User: The target is a DUF4440 domain-containing protein from Rhizobium.

Target sequence: MNRQTAETIIALEQCLHQPAIRTAQDRVTHLLAEDFIEFGSSGRIFDRQTTVAALAAETPSVPDERLETLDYVVKELAGEVVLITYRARRTGSWTGSIRETLRSSIWAFRDGRWQMIFHQGTIVPSA

Starting binder: SSRNMEISEEEVRRRIEELADSLTPDSDPDEALDRFEESLGGKISLEDLAEIMDIYVIENADAKEPLGNSPKIDRLRRVLARLMERARQ

The predicted pose of the binder on its target:
């Protein structure tokens, strides 16, 4: 797997962090495979339809916390199948308290584009 | 230790959960915060309330990103933003 592909996968993952993309149903549908499954860090399970619906229900917000993503690793599992892992960090605006999750996604190249087929979040216990 | 807490942190967290459950997409965060503060009857300072609510929000929000979300916590974030502004004054 070349560097350009790894950079592309990181950028696609980051698109799904953007509020403007998350609330755009056709853009989210385009990024997710028809067979997409997420095991949410809360223990909830989502498919493409339920993910698109859940994100469309987000209230436009004045973001008061900062989401930071770091420690990206991209690994080719097979031809045109890529695993990406990273750490997501939120910092409380008043306390400075930090909460983290570990994230993994599998992207597959299908129908001429990269599509996310799997996502999982895992809570990092505090301190 | 809490200088102005006549109410336990456990009870405050329970009331924050109730507030979050009551919020709708149409809720005005200032009106919701006014009613919430009134219900607390001055038993906790704004600074201590902001501390507890800030922790509550990040503990419950981070579990669900980037794809899963909690609209309830998103709406509570708006109330927290107003609370922090009030606590700074």
């Amino acid at each position: 797997m070349n560097r350009q592909t790894a950079e592309t996968i990181i950028a696609l993952e980051q698109c799904l962090h953007q509020p403007a993309i998350r609330t755009a149903q056709d853009r989210v549908t385009h990024l997710l495979a028809e067979d997409f499954i997420e095991f949410g860090s809360s223990g909830r399970i989502f498919d493409r339809q339920t993910t698109v619906a859940a994100l469309a229900a987000e209230t436009p917000s004045v973001p008061d916390e900062r989401l930071e993503t770091l420690d990206y690793v991209v690994k080719e599992l097979a031809g045109e199948v890529v695993l990406i892992t990273y750490r997501a960090r939120r910092t409380g605006s008043w306390t400075g308290s930090i909460r983290e999750t570990l994230r993994s996604s599998i992207w597959a190249f299908r129908d001429g584009r990269w599509q996310m087929i799997f996502h999982q979040g895992t809570i990092v216990p505090s301190a | 230790s809490s200088r102005n807490m006549e109410i336990s942190e456990e009870e405050v967290r329970r009331r924050i959960e109730e507030l979050a459950d009551s919020l709708t997409p149409d809720s005005d965060p200032d009106e919701a915060l006014d009613r919430f503060e009134e219900s607390l009857g001055g038993k906790i300072s704004l600074e201590d309330l902001a501390e507890i609510m800030d922790i509550y929000v990040i503990e419950n929000a981070d579990a669900k990103e980037p794809l899963g979300n909690s609209p309830k916590i998103d709406r509570l974030r708006r109330v927290l933003a107003r609370l922090m502004e009030r606590a700074r004054q």

All structures and outcomes here are computed predictions, with no experiment behind them. What does I58S do to the binder?

Model: I58S ranks far worse than the starting design, which remains the parent. Ile58, in the binder's third helix, rests against target Gly92 and Arg99. The serine variant cannot be placed reliably on the target, so its contacts are unknown, but a small polar side chain probably covers that surface poorly.

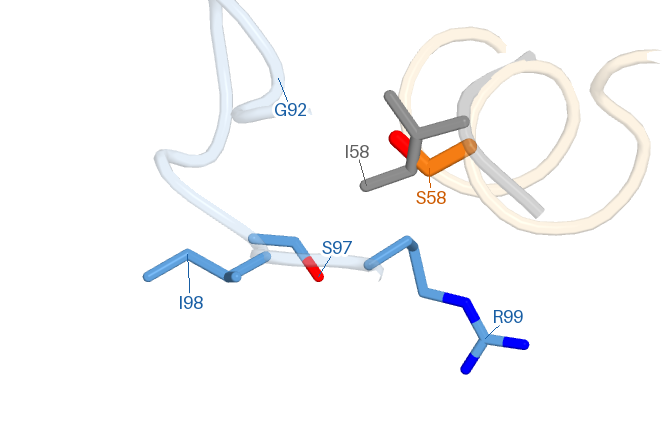
I58S laid onto the parent's pose near target Gly92 and Arg99, with the old side chain gray, the new one orange and target residues blue. Only one of the repeated predictions is pictured each time, with dashes for its possible hydrogen bonds; the text follows the consensus of the predictions, so the two can differ.

User: How does M84Y/R88E fare?

Model: It ranks worse. Both positions lie in binder helix 4 and touch target Trp94, with Met84 also meeting target Asp64 and Ser93. No dependable arrangement emerges for the variant. The long, flexible originals may fit around the tryptophan more easily, though the effects of the two edits cannot be separated.

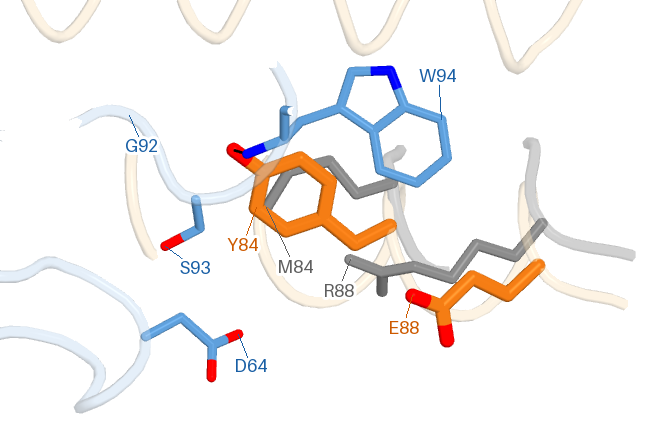
M84Y/R88E with target Asp64, Ser93 and Trp94.

User: What about D54H?

Model: D54H brings a large predicted loss. From helix 3, binder Asp54 nestles against a target loop, hydrogen bonding to the backbone of Ser93, Trp94 and Thr95 and to the Thr95 side chain. A compact carboxylate is well suited to gathering such donors. Histidine probably cannot reproduce that geometry, although the variant's placement is uncertain.

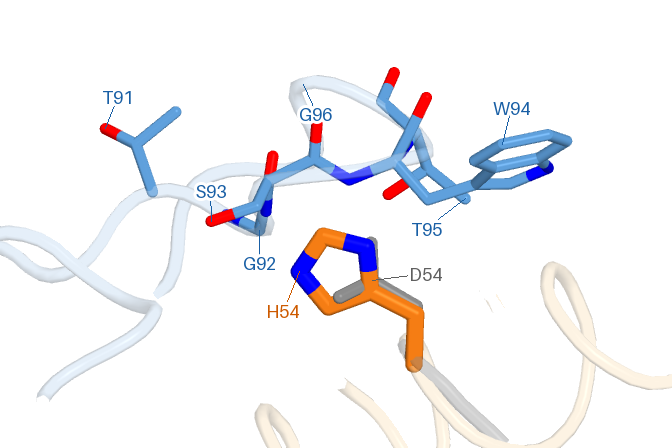
D54H overlaid on the parent's pose beside target Ser93, Trp94 and Thr95.

User: And R77I?

Model: This variant is predicted to bind more weakly. Arg77, in binder helix 4, forms a salt bridge with target Glu65 while lying near the like-charged target Arg90. Isoleucine removes both the attraction and the repulsion. With no trustworthy structure for the variant, it is only an inference that the bridge is the more important of the two.

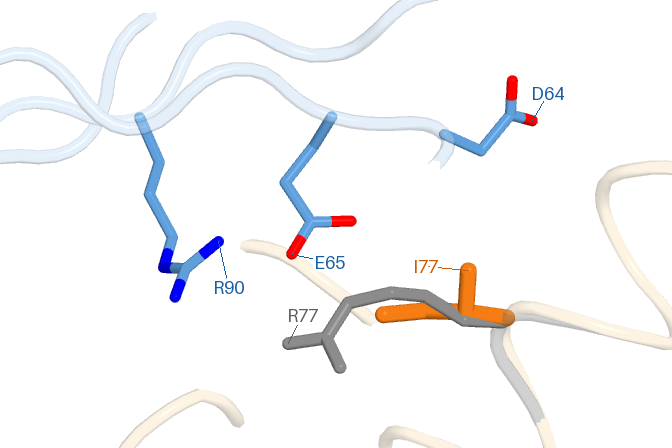
R77I laid onto the parent's pose near target Glu65 and Arg90.

User: What happens with D54Y/N69E?

Model: The pair ranks far worse and has no well-defined position on the target. Tyrosine puts a bulky ring where binder Asp54 holds the target loop. In the binder's own loop, Asn69 hydrogen bonds to target Glu58, which a glutamate could repel. Either edit might hurt, and D54H already suggests that the aspartate is hard to replace.

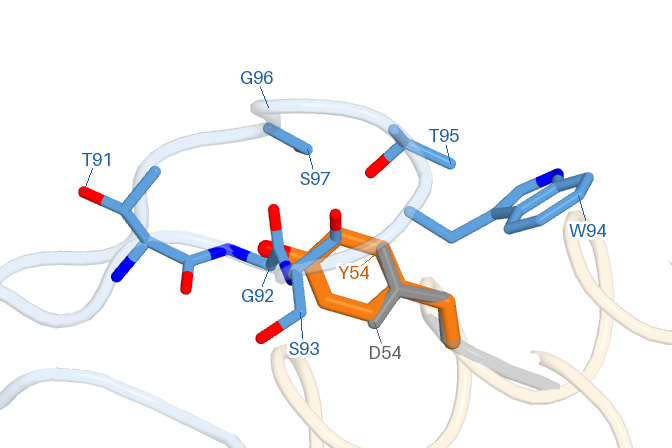
D54Y superimposed on the parent's pose along target residues Thr91 to Ser97.

User: How does I58G/D62Q compare with the parent?

Model: It is a predicted loss. Glycine removes the side chain that meets target Gly92 and Arg99, while glutamine neutralizes binder Asp62, the helix 3 residue that forms a salt bridge with target Arg90. The new contacts cannot be assigned, and the old ones do not explain why this pair costs less than I58S alone.

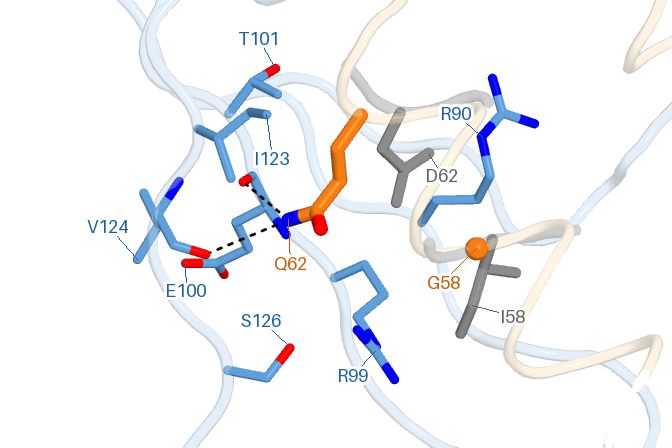
I58G/D62Q with target Arg90, Arg99 and Thr101.

User: What does the I58Q/E59Q trial show?

Model: That design is predicted to bind much more weakly. In the parent, Ile58 lies against the target, whereas its helix neighbour Glu59 only grazes target Arg99. The variant's binding mode is unresolved. A polar amide at position 58 may share serine's drawback, but removing a negative charge near the arginine could also contribute.

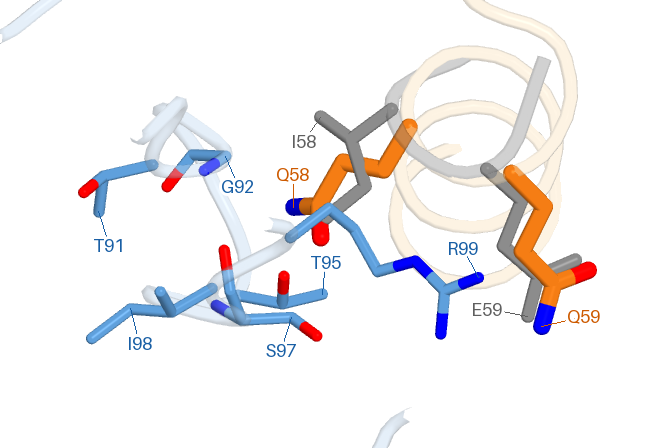
I58Q/E59Q placed on the parent's pose near target Gly92, Ser97 and Arg99.

User: What about I58L/A63L?

Model: I58L/A63L ranks far better and becomes the parent. Binder Leu58 keeps the contacts with target Gly92 and Arg99 and extends to Arg90, Thr91 and Ser97. In the binder loop, the backbone hydrogen bond from position 63 moves from target Ser41 to Ser42, and the new leucine touches target Ile123. Binder Glu59 also gains a salt bridge with target Arg99 and binder Asp62 reaches target Thr101, while binder Leu67 leaves target Leu16.

Leucine branches farther from the backbone than isoleucine and favors helices, which may suit position 58. Neither edit is tested alone, however, so the credit belongs to the pair.

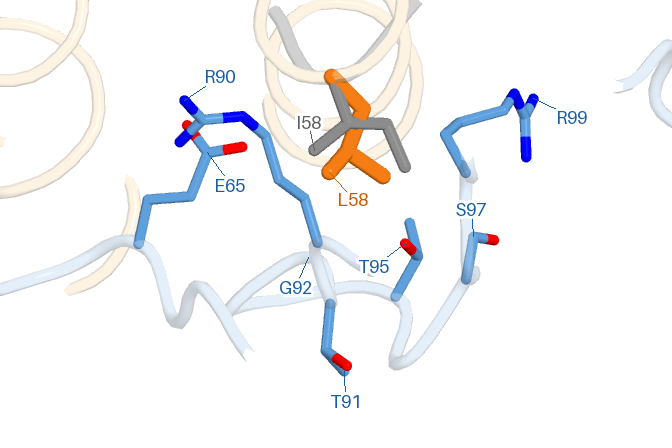
I58L among target Arg90, Thr91, Gly92, Ser97 and Arg99.

User: How does D74E do on that parent?

Model: It ranks worse. Asp74, in binder helix 4, only brushes target Glu58 and Thr59. The longer glutamate brings its negative charge close to that Glu58, making repulsion a plausible cause. Binder Asn69 also loses its hydrogen bond to the target Ala54 backbone and its contact with target Leu55, although binder Leu67 regains target Leu16.

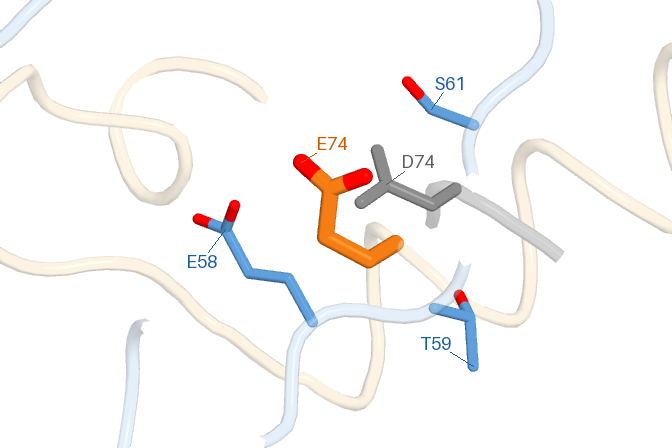
D74E beside target Glu58, Thr59 and Ser61.

User: And M84K?

Model: The predicted loss is large. Binder Met84 lies against target Ser93 and Trp94. Lysine still touches the tryptophan and hydrogen bonds to the serine, but binder Asp54 loses its bond to that serine's backbone. The new bond may be poor compensation for disturbing this network and putting a charge where a nonpolar side chain fits.

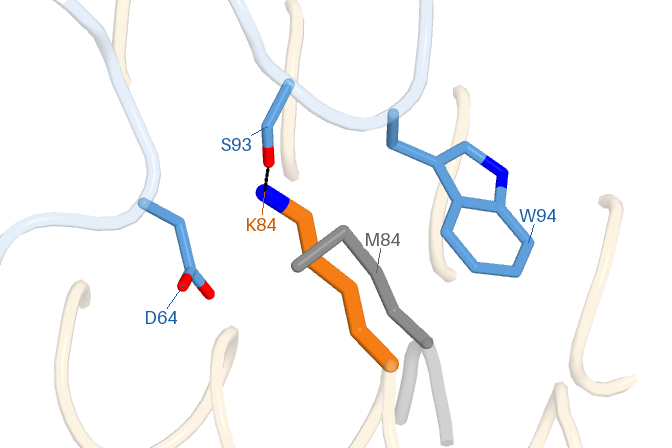
M84K with target Asp64, Ser93 and Trp94.

User: What is the effect of K64D?

Model: With K64D the binder is predicted to bind more tightly, and the edit is carried forward. This loop position hydrogen bonds through its backbone to target Arg44 both before and after the edit, and binder Leu67 recovers its contact with target Leu16. Swapping a positive side chain for a negative one near an arginine plausibly improves the electrostatics, even though no salt bridge appears.

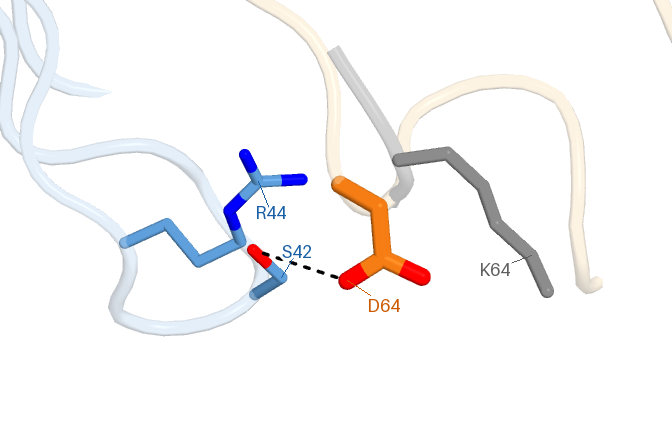
K64D near target Ser42 and Arg44.

User: How does A50V/L58F fare?

Model: It ranks far worse. At position 50 in binder helix 3, valine touches target Trp94 as alanine does. Phe58 keeps most of leucine's partners but meets target Arg99 through a backbone hydrogen bond. Despite some new contacts farther along the binder, helix 3 loses the Asp54 bond to the target Trp94 backbone, the Ile55 contact with target Thr95 and the Glu59 bridge to target Arg99. The ring may be too bulky for the helix to seat properly, though valine could share the blame.

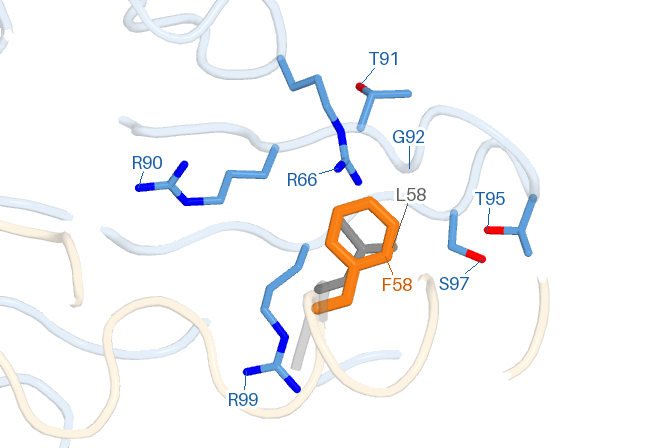
L58F among target Arg90, Gly92, Thr95, Ser97 and Arg99.

User: What comes of D54W/E65M?

Model: Much weaker binding is predicted, and the binder shifts on the target. Trp54 lies across target residues including Arg90, Trp94 and Arg99 and hydrogen bonds to target Glu65, but the aspartate's bonds to the target loop are gone. The binder's own Glu65, a loop residue with little contact, becomes a methionine that reaches target Leu16 and His17. Meanwhile binder Leu58 slips off target Thr91 and Gly92. The new contacts apparently cannot make up for the original fit.

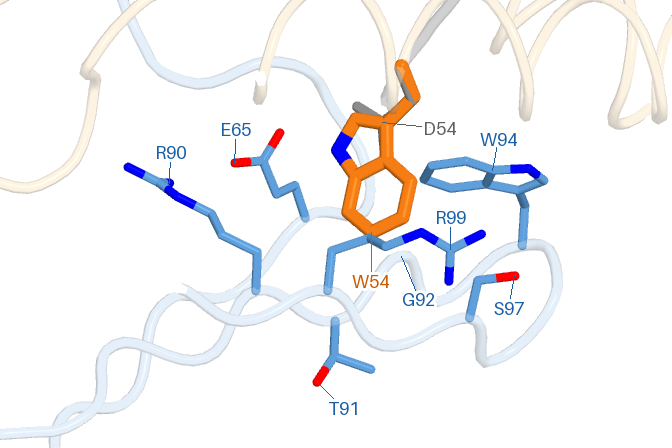
D54W, with the parent laid onto the new pose, near target Glu65, Arg90, Trp94 and Arg99.

User: And A50M/E65D?

Model: This pair ranks worse. Binder Met50 keeps alanine's contact with target Trp94, and binder Asp65 remains at the fringe of target Glu38 and Phe46. Elsewhere, binder Glu47 and Ala87 lose touch with target Trp94, as does binder Asn69 with target Ala54. Methionine might crowd the tryptophan's other partners, but this trial does not isolate it.

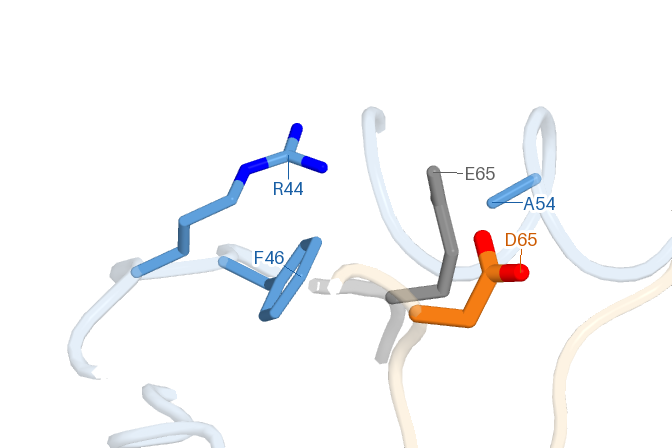
E65D with target Arg44, Phe46 and Ala54.

User: What does E65S/D74N do?

Model: It gives a predicted gain and becomes the parent. Binder Ser65, like the glutamate it replaces, hardly engages the target. Binder Asp74 has no consistent partner beforehand, whereas Asn74 hydrogen bonds to the target Thr59 backbone and settles against Thr59, Pro60 and Ser61. Binder Pro66 picks up target Leu55, while binder Asn69 releases target Ala54. A neutral amide can donate a hydrogen bond and may be easier to accommodate near target Glu58, though removing the charge at binder position 65 could help too.

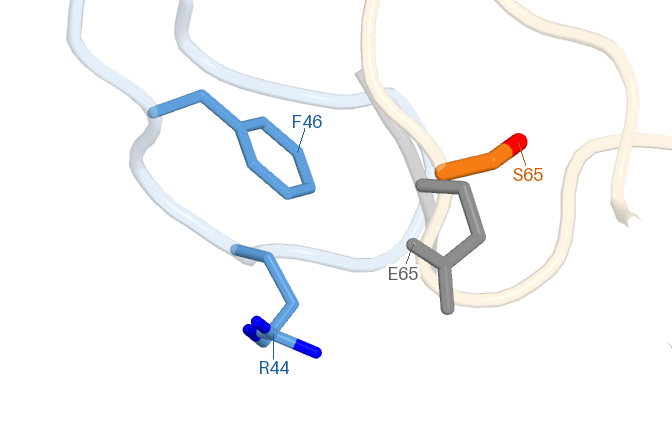
E65S beside target Arg44 and Phe46.

User: How about E51L?

Model: The ranking is essentially unchanged, so the parent keeps Glu51. This helix 3 glutamate leans on target Thr95, while leucine only skims that residue and Trp94. The result suggests that the contact contributes little.

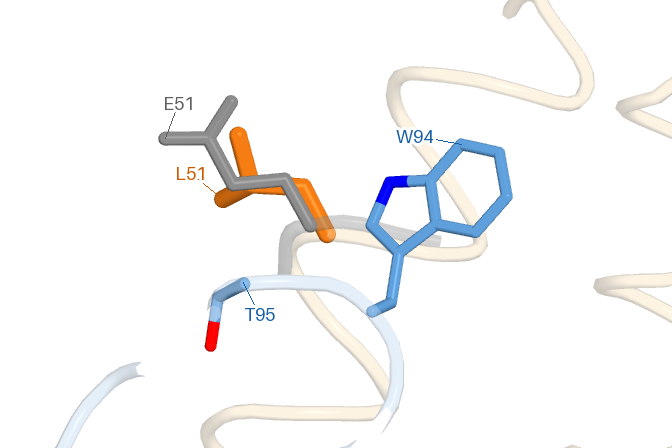
E51L near target Trp94 and Thr95.

User: What happens with A50Y/L67T?

Model: It ranks far worse and is not kept. In the parent's loop, Leu67 fits against target Leu16, Thr51, Met116 and His119, and its backbone hydrogen bonds to target Arg22 and Glu38. The shorter, more polar threonine would probably underfill that patch, and tyrosine at binder position 50 may crowd target Trp94. Both ideas are tentative because the variant has no reliable placement.

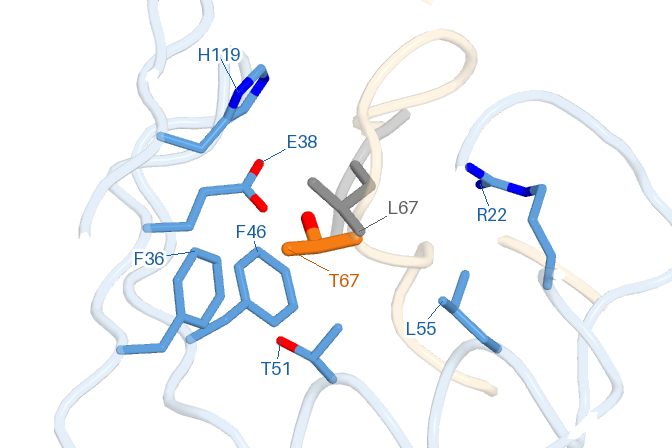
L67T with target Arg22, Glu38, Thr51 and His119.

User: Which design is best overall, and what does this target want from a binder?

Model: The best design carries I58L/A63L/K64D/E65S/D74N. It ranks far better than the start, and its interface is predicted with confidence.

Final binder: SSRNMEISEEEVRRRIEELADSLTPDSDPDEALDRFEESLGGKISLEDLAEIMDIYVLENADLDSPLGNSPKINRLRRVLARLMERARQ

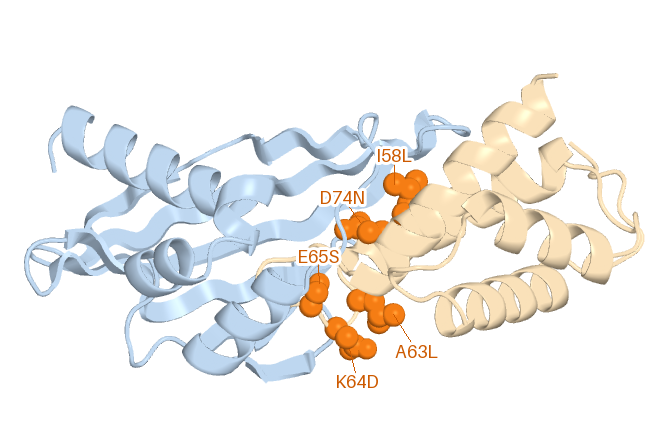
The whole final complex, with the target pale blue, the binder pale orange and side chains that differ from the start as orange spheres.

In binder helix 3, the predictions favor aspartate at 54, hydrogen bonded to the target loop from Ser93 to Thr95, and a medium-sized aliphatic side chain at 58. Leucine does best there, in combination with Leu63. Binder Glu59 and Asp62 supply negative charge for target Arg99, Arg90 and Arg103. Around target Trp94, the preferred design keeps a small Ala50 and a flexible, nonpolar Met84, supported by Glu47, Ala87 and Arg88. Binder position 51 accepts either glutamate or leucine.

In the binder loop, the predictions favor aspartate over lysine at 64, where it hydrogen bonds to target Ser42 in the final model, and they retain Pro66 and Leu67 against a largely nonpolar patch. In helix 4, they favor Arg77 opposite target Glu65 and a neutral Asn74 beside target Thr59, the latter tested only together with Ser65.

The binder edits to avoid, on these predictions, are rings at 54, lysine at 84, glutamate at 74 and isoleucine in place of Arg77. Serine at 58 is also strongly disfavored. Glycine, glutamine or phenylalanine at 58, larger residues at 50 and threonine at 67 look unpromising as well, although that evidence comes only from paired edits.